Mutation trials on a nanobody against a Nocardioides response regulator

The target was a response regulator transcription factor from Nocardioides, possibly a single domain of it.

Target sequence: MTCTRVTSIQSRRPPHPGNLTDREHQVVALIARGCSNHEIAGQLYLSINSVKTYIRSAYRKIGVTRRTQAVIWAIAHDVNENGADQATG

Starting nanobody, numbered sequentially along the chain: QVQLQESGGGLVQAGGSLRLSCAASGTSDSINAAGWYRQAPGKERELVAGINSRGRAIYADSVKSRFTISRDNAKNTVYLQMNSLKPEDTAVYYCAAVFDKYSKREYWGQGTQVTVSS

Predicted structure:
């Protein structure tokens, strides 16, 4: 069955809420988990300046100015690293 | 006018439990997403737990397994059950919520003091 190969990895990529890119979404998910910018940089193998740039871009797209607003937004939209924990009910 | 009112704080001995409540009033809309935050003196406000309209919860690592966030949609209320309390949990606890997942307006309660004595 050809589906056993890479196509099952073929992303189930519904559009990210807020038109976030994959990178922006990853950054917001880590913010919602309480990661510092330094921890985000380490986990994503980015410079701290790149993390700050992604944060600025993400905040602009979702319309927030503070980290606490971004966290609440992420909770509301089910933003997490991979959506692996999509509990219903 | 939308208001969030926290209750349930107080003084408790280490190892004890408290249950915080955050009740929404002044709106016919249900809480969409809510979070409990805490702020100790001289520290930044930090997320403790959050819950969304589907009931999915997240927790800060420092409180995982000891705290449980839940919601009662009929009462438009969010709860934080805090077990096995430690002196380092001492803080003002704030509830924050949005009433529409596309809204940028978050509402905050006034905070409730939790003090854990050794």
């Amino acid at each position: 069955m050809t589906c056993t190969r890479v196509t099952s990895i073929q992303s189930r990529r519904p559009p990210h809420p807020g038109n976030l890119t994959d990178r922006e979404h990853q950054v917001v998910a880590l913010i919602a988990r309480g990661c510092s910018n330094h921890e985000i940089a380490g986990q994503l193998y980015l410079s701290i300046n790149s993390v700050k740039t992604y944060i600025r871009s993400a905040y602009r797209k979702i319309g927030v100015t503070r980290r606490t607003q971004a966290v609440i937004w992420a909770i509301a939209h089910d933003v997490n690293e991979n959506g692996a924990d999509q509990a219903t009910g | 006018q939308v208001q969030l009112q926290e209750s349930g704080g107080g003084l408790v001995q280490a190892g004890g439990s408290l249950r915080l409540s955050c009740a929404a009033s002044g709106t016919s809309d249900s809480i969409n997403a809510a979070g409990w935050y805490r702020q100790a003196p001289g520290k930044e406000r930090e997320l403790v737990a959050g819950i969304n309209s589907r009931g999915r919860a997240i927790y800060a690592d420092s409180v995982k397994s000891r705290f449980t966030i839940s919601r009662d949609n009929a009462k438009n209320t969010v709860y934080l059950q805090m077990n096995s309390l430690k002196p380092e949990d001492t803080a003002v606890y704030y509830c924050a919520a949005v009433f529409d997942k596309y809204s940028k307006r978050e509402y905050w309660g006034q905070g409730t003091q939790v003090t854990v004595s050794s």

Every structure and binding outcome here came from computation, and none was measured.

Trial 1. I58A shortened the binder's Ile58, a CDR2 residue that rested against target Ile75. The mutation was predicted to worsen binding, and the starting design remained the incumbent. Ala58 only grazed target Ala32, and the binder's Leu47 also lost its contact with Ile75. The larger side chain probably helped bury that hydrophobic helix residue, which a methyl group could not reach.

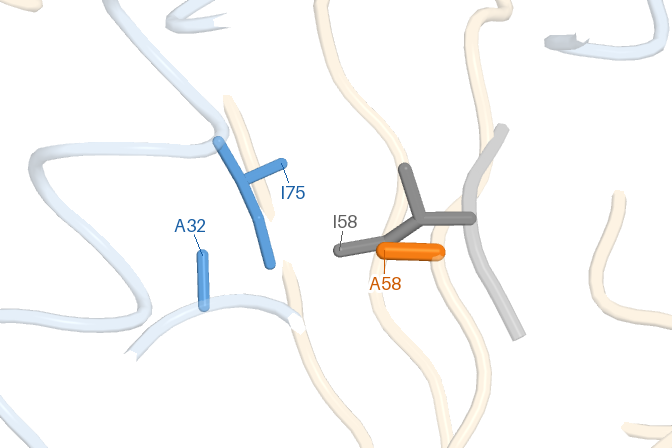
I58A is shown near target Ala32 and Ile75, with the old side chain in gray, the new one in orange and target residues in blue. Here and below, any dashes link polar atoms that lie close in one sampled model; the discussion ignores those that don't recur across predictions.

Trial 2. G35Y placed an aromatic ring in CDR1, where the binder's Gly35 had made no consistent contact with the target. When it was introduced into the incumbent, predicted binding weakened, and the mutation was dropped. The variant could not be placed reliably on the target, so no new contacts could be read. There may have been too little room for a ring between the two proteins.

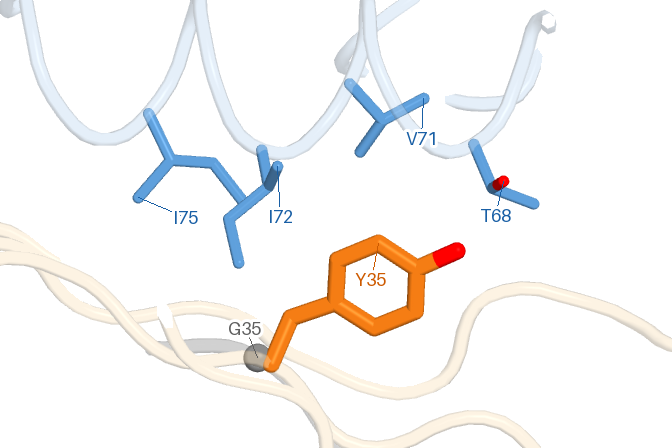
G35Y is shown with target Thr68, Val71, Ile72 and Ile75.

Trial 3. E106Y replaced the binder's Glu106 in CDR3, which formed a salt bridge with target Arg66 and both touched and hydrogen-bonded to Gln69. For the binder carrying it, predicted association was favored over the incumbent, and E106Y was carried forward. Tyr106 lay against target Val64, Gln69 and Ile72, and the binder's Ala96 gained a contact with Ile72. Covering this partly nonpolar patch with a broad ring apparently outweighed the lost polar interactions.

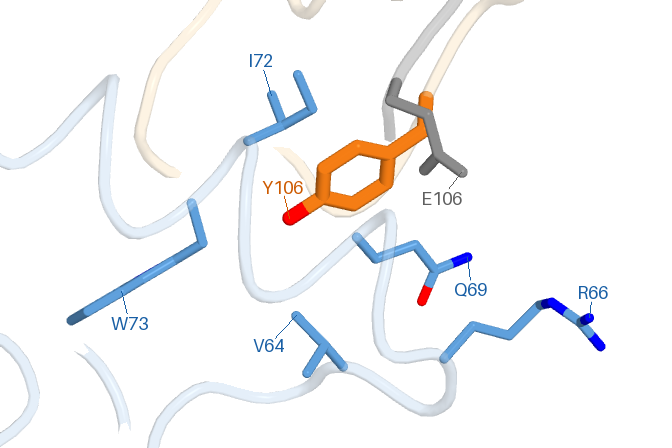
E106Y is shown with target Val64, Arg66, Gln69, Ile72 and Trp73.

Trial 4. Y106F removed the hydroxyl from the binder's Tyr106, whose side chain covered target Val64, Gln69 and Ile72. The mutation worsened computed binding, so tyrosine stayed. Phe106 touched the same residues, and the contacts therefore did not explain the difference. The hydroxyl may have suited a partly exposed edge of the interface, but no hydrogen bond from it to the target was seen.

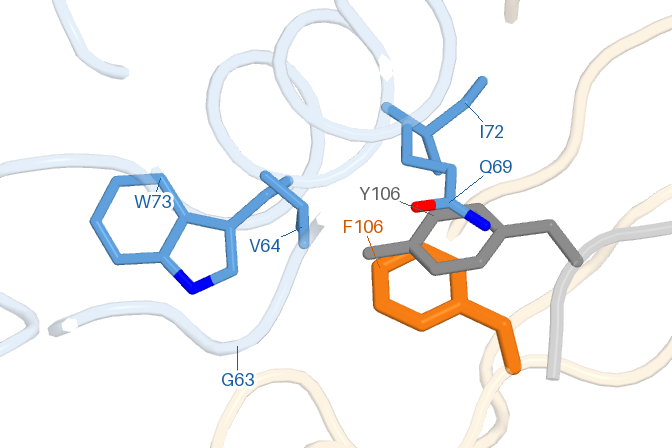
Y106F is shown with target Gly63, Val64, Gln69, Ile72 and Trp73.

Trial 5. Y106L exchanged the same binder ring, lying on target Val64, Gln69 and Ile72, for a branched aliphatic side chain. With leucine in the incumbent, modelled binding was weakened, and the mutation was not kept. Leu106 met target Thr68, Gln69 and Ile72 but missed Val64. The binder also lost the hydrogen bond from Asn52 to the Ile75 backbone and the contact between Ala96 and Ile72. Hydrophobicity alone seemed insufficient without the tyrosine's shape and reach.

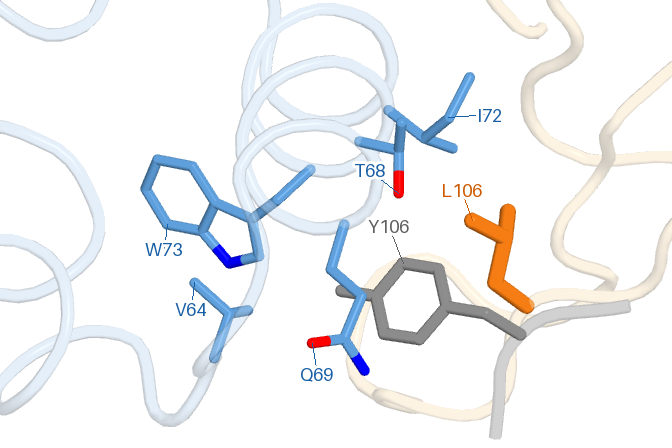
Y106L is shown with target Val64, Thr68, Gln69, Ile72 and Trp73.

Trial 6. K101R changed the binder's Lys101, a CDR3 residue that leaned on target His77. The variant's predicted association was on par with the incumbent, which kept its lysine. Arg101 held the His77 contact and made a backbone hydrogen bond to that residue, a bond also seen in some models with lysine. Either long, flexible, positively charged side chain appeared to fit.

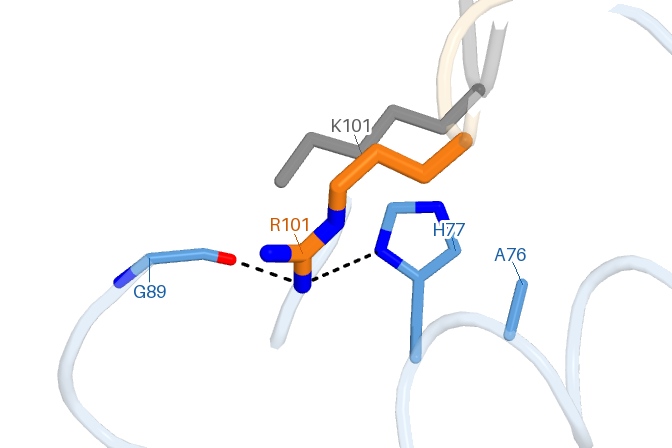
K101R is shown with target Ala76, His77 and Gly89.

Trial 7. A33R put a long, charged side chain at the binder's Ala33 in CDR1, which sat against target Ile75 and Ala76. The mutation was predicted to worsen binding greatly and was discarded. No trustworthy arrangement of the complex emerged. Since even alanine reached the target helix here, arginine would probably have crowded it and forced a charge against a nonpolar surface.

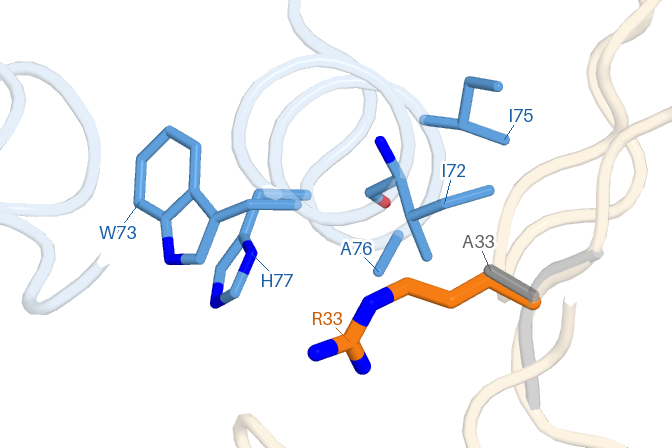
The A33R variant is laid onto the earlier design's pose, with target Ile72, Trp73, Ile75, Ala76 and His77.

Trial 8. R56H altered the binder's Arg56 in CDR2. This residue had formed a salt bridge with target Asp78 in the starting design, but in the incumbent it touched Ala84 and hydrogen-bonded to its backbone. Introducing histidine improved predicted binding, and the design with E106Y and R56H became the incumbent. His56 hydrogen-bonded to Asp78. The shorter, less flexible side chain may have held a donor near that carboxylate more steadily than arginine, whose partner had varied between models.

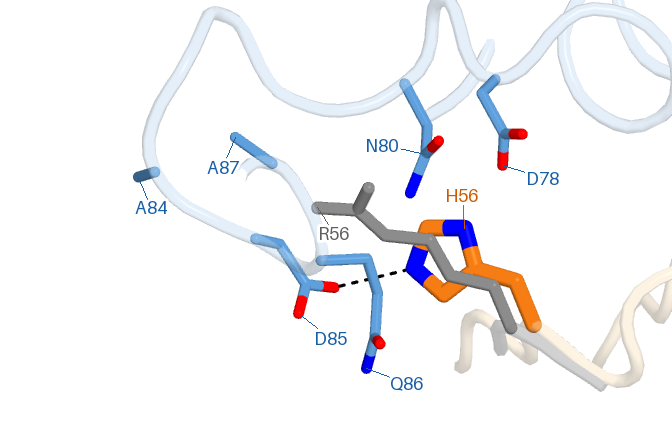
R56H is shown with target Asp78, Asn80, Ala84, Asp85, Gln86 and Ala87.

Trial 9. Y106T put a small polar residue in place of the binder's Tyr106, which still spanned target Val64, Gln69 and Ile72. Computed association was disfavored relative to the incumbent, and tyrosine was retained. Thr106 merely brushed Gln69, and the binder's Ala96 lost contact with Ile72. Threonine offered a hydroxyl but was probably too short to cover the patch.

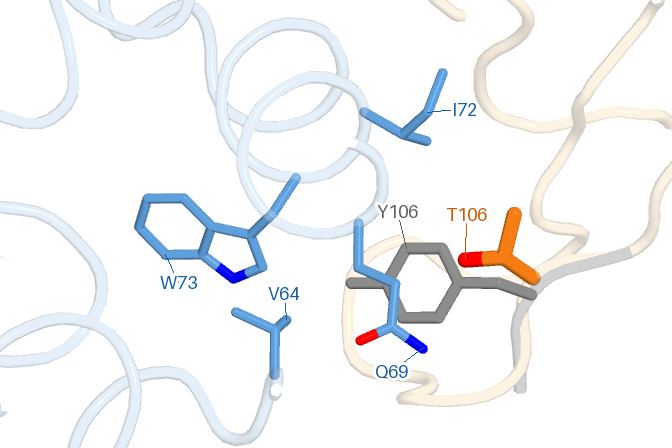
Y106T is shown with target Val64, Gln69, Ile72 and Trp73.

Trial 10. K101Y replaced the binder's Lys101, which touched target His77 and made a backbone hydrogen bond to it. The mutation worsened modelled binding and was set aside. Tyr101 preserved both interactions, while binder Asn52 gained a contact with target Ala76 and binder Ser103 with Trp73. However, the binder's Ala96 parted from Ile72 and its Tyr106 from Val64. Since arginine had been tolerated, the rigid ring may have disturbed the seating of CDR3, or the positive charge may have mattered.

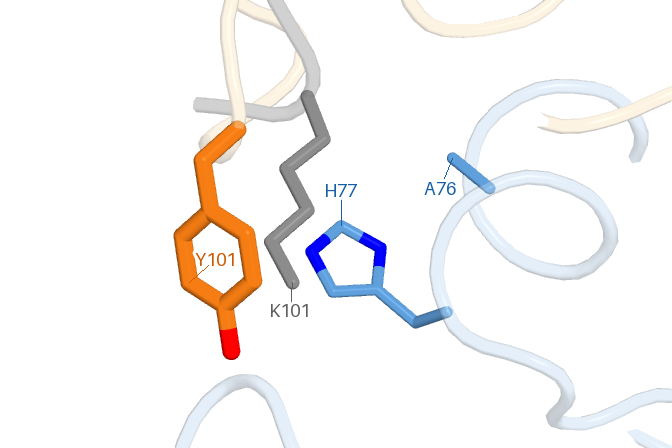
K101Y is shown with target Ala76 and His77.

Trial 11. H56S shortened the binder's His56, the hydrogen-bond partner of target Asp78. When serine was introduced, predicted binding weakened, so the incumbent kept histidine. Ser56 made only glancing contact with target Asp78 and Glu81, and the hydrogen bond was gone. Taken with the arginine result, this suggested that a donor of intermediate length suited the position best.

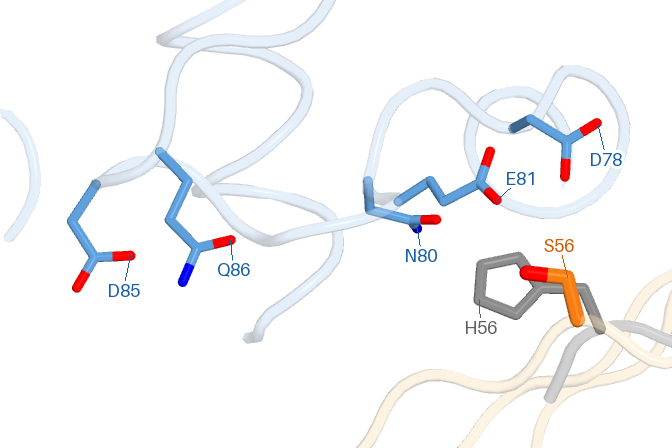
H56S is shown with target Asp78, Asn80, Glu81, Asp85 and Gln86.

Trial 12. A96H enlarged the binder's Ala96, at the base of CDR3, which touched target Ile72. For this variant, predicted association was favored over the incumbent, and A96H was carried forward with E106Y and R56H. His96 lay against both Thr68 and Ile72 of the target, although the binder's framework Tyr37 lost its Ile72 contact. The imidazole probably filled space beside the helix that alanine had left open, and its polarity may have suited the neighboring threonine.

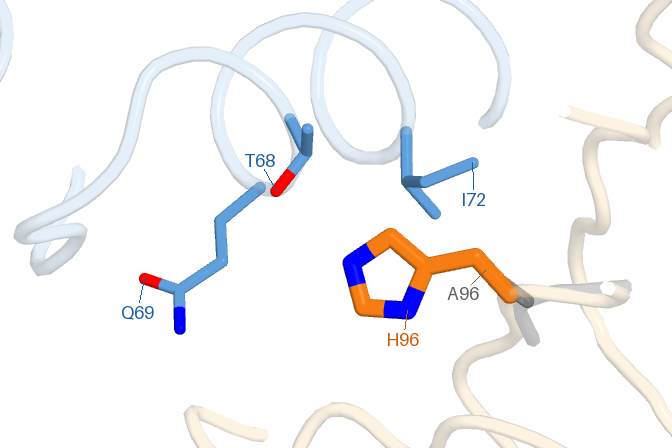
A96H is shown with target Thr68, Gln69 and Ile72.

Trial 13. R54K changed the binder's Arg54 in CDR2, which formed a salt bridge with target Asp78. The mutation left computed binding essentially unchanged and was not adopted. Lys54 made the same salt bridge. The position seemed to accept either positive group, provided that it reached the carboxylate.

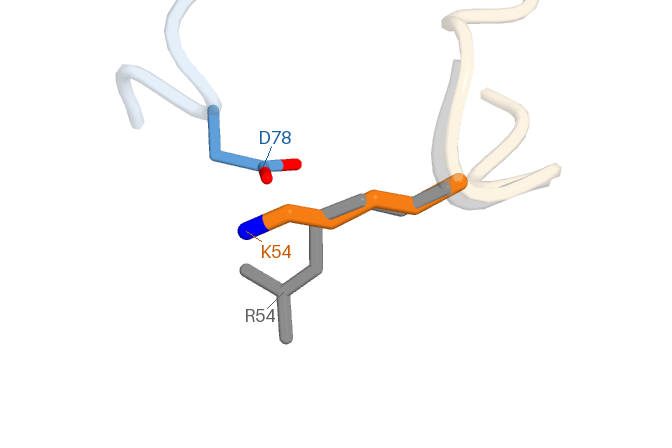
R54K is shown with target Asp78.

Trial 14. Y106R substituted a flexible, charged side chain for the binder's Tyr106 and its contacts with target Val64, Gln69 and Ile72. Predicted binding weakened, and the incumbent stood. Arg106 touched only Gln69, and the binder shifted on the target. Its Leu47, Asn52 and Ser103 gained contacts with target Ile75, Ala76 and Trp73, respectively. Meanwhile its Tyr37 lost a hydrogen bond to the Thr68 backbone, Lys101 left His77, and Lys104 left Gly63. Arginine probably matched the nonpolar part of the patch poorly, and nearby target Arg66 may have repelled it.

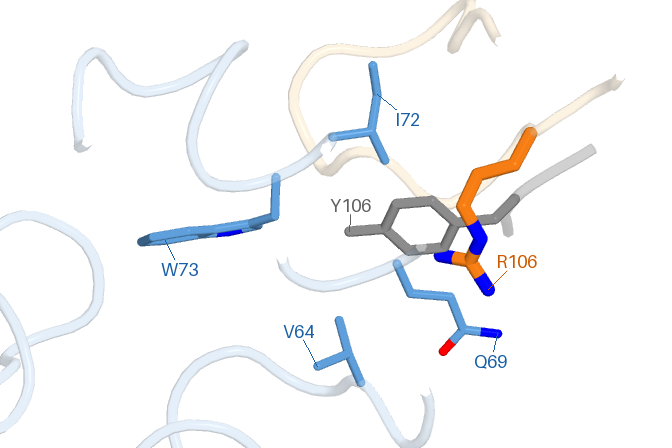
Y106R is shown with target Val64, Gln69, Ile72 and Trp73.

Trial 15. G35F added a phenyl ring at the binder's Gly35, which now came just within reach of target Ile72. Modelled association was strongly disfavored relative to the incumbent, and glycine stayed. As with tyrosine at this position, the model gave no dependable placement of the binder. The similar behavior of both rings pointed to excess bulk as the likely cause, rather than the tyrosine's hydroxyl.

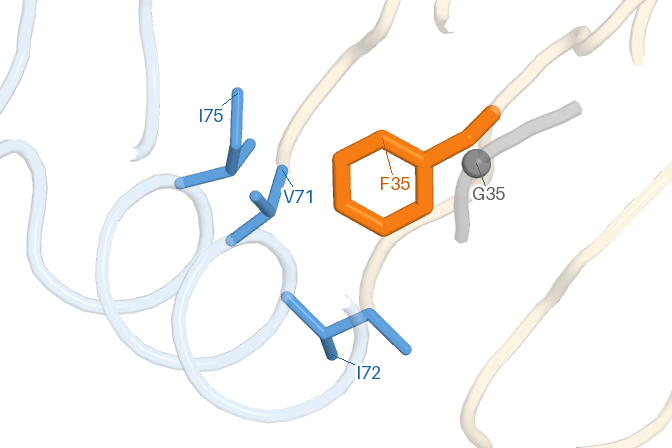
G35F is shown with target Val71, Ile72 and Ile75.

Trial 16. Y106V placed a short, branched side chain where the binder's Tyr106 covered target Val64, Gln69 and Ile72. The mutation was predicted to worsen binding greatly and was rejected. Val106 kept Gln69 and Ile72 but missed Val64. On the binder, Tyr37 lost its hydrogen bond to the Thr68 backbone, His96 lost Thr68, and Lys101 lost His77. Binder Asn52 gained a contact with Ala76, while binder Lys64 came near the like-charged target Arg33. Losing the ring probably loosened the wider interface, though the contacts did not clearly explain why the penalty exceeded that for threonine, tried on an earlier incumbent.

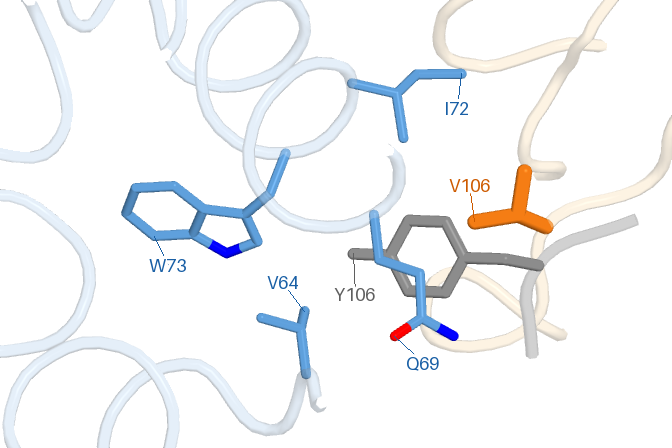
Y106V is shown with target Val64, Gln69, Ile72 and Trp73.

The best design overall was the incumbent from trial 12, carrying R56H, A96H and E106Y. It was predicted to bind far better than the starting nanobody, and its interface was modelled with confidence.

Final sequence: QVQLQESGGGLVQAGGSLRLSCAASGTSDSINAAGWYRQAPGKERELVAGINSRGHAIYADSVKSRFTISRDNAKNTVYLQMNSLKPEDTAVYYCHAVFDKYSKRYYWGQGTQVTVSS

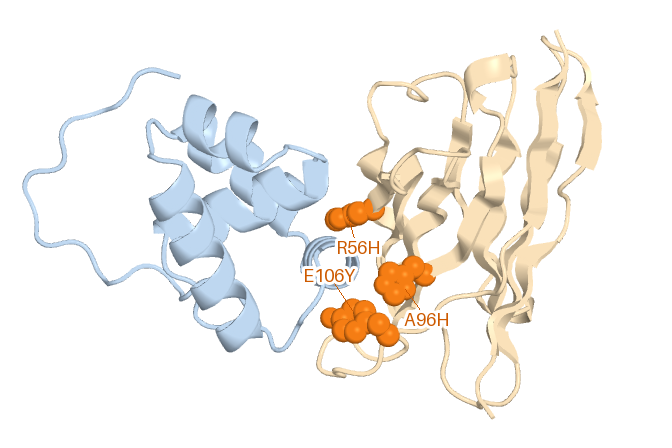
The whole final complex is shown with the target in pale blue, the binder in pale orange and the side chains that differ from the start as orange spheres.

The predictions favored a binder that closely covered the target's helical surface from Thr68 to His77 and offered polar partners to Asp78 in the following loop. Binder position 106 did best with tyrosine, spread across target Val64, Gln69 and Ile72. Histidine was preferred to alanine at binder position 96, against Thr68 and Ile72, and isoleucine to alanine at position 58, against Ile75. Target Asp78 was well served by histidine at binder position 56 and either arginine or lysine at 54. Lysine and arginine were likewise interchangeable at binder position 101, beside target His77.

Other binder residues supported the modelled interface but were never mutated. Tyr37 and Asn52 hydrogen-bonded to the target backbone at Thr68 and Ile75, respectively, and Asn52 also bonded to Asp78. Leu47 met target Val71, Val98 met Ile72, Lys104 met Gly63, and Trp108 met Thr68.

The predictions favored keeping the binder's Ala33 and Gly35 small, avoiding arginine at the former and aromatic rings at the latter. They also argued against serine at binder position 56, tyrosine at 101, and every alternative to tyrosine tried at 106, even the closely related phenylalanine.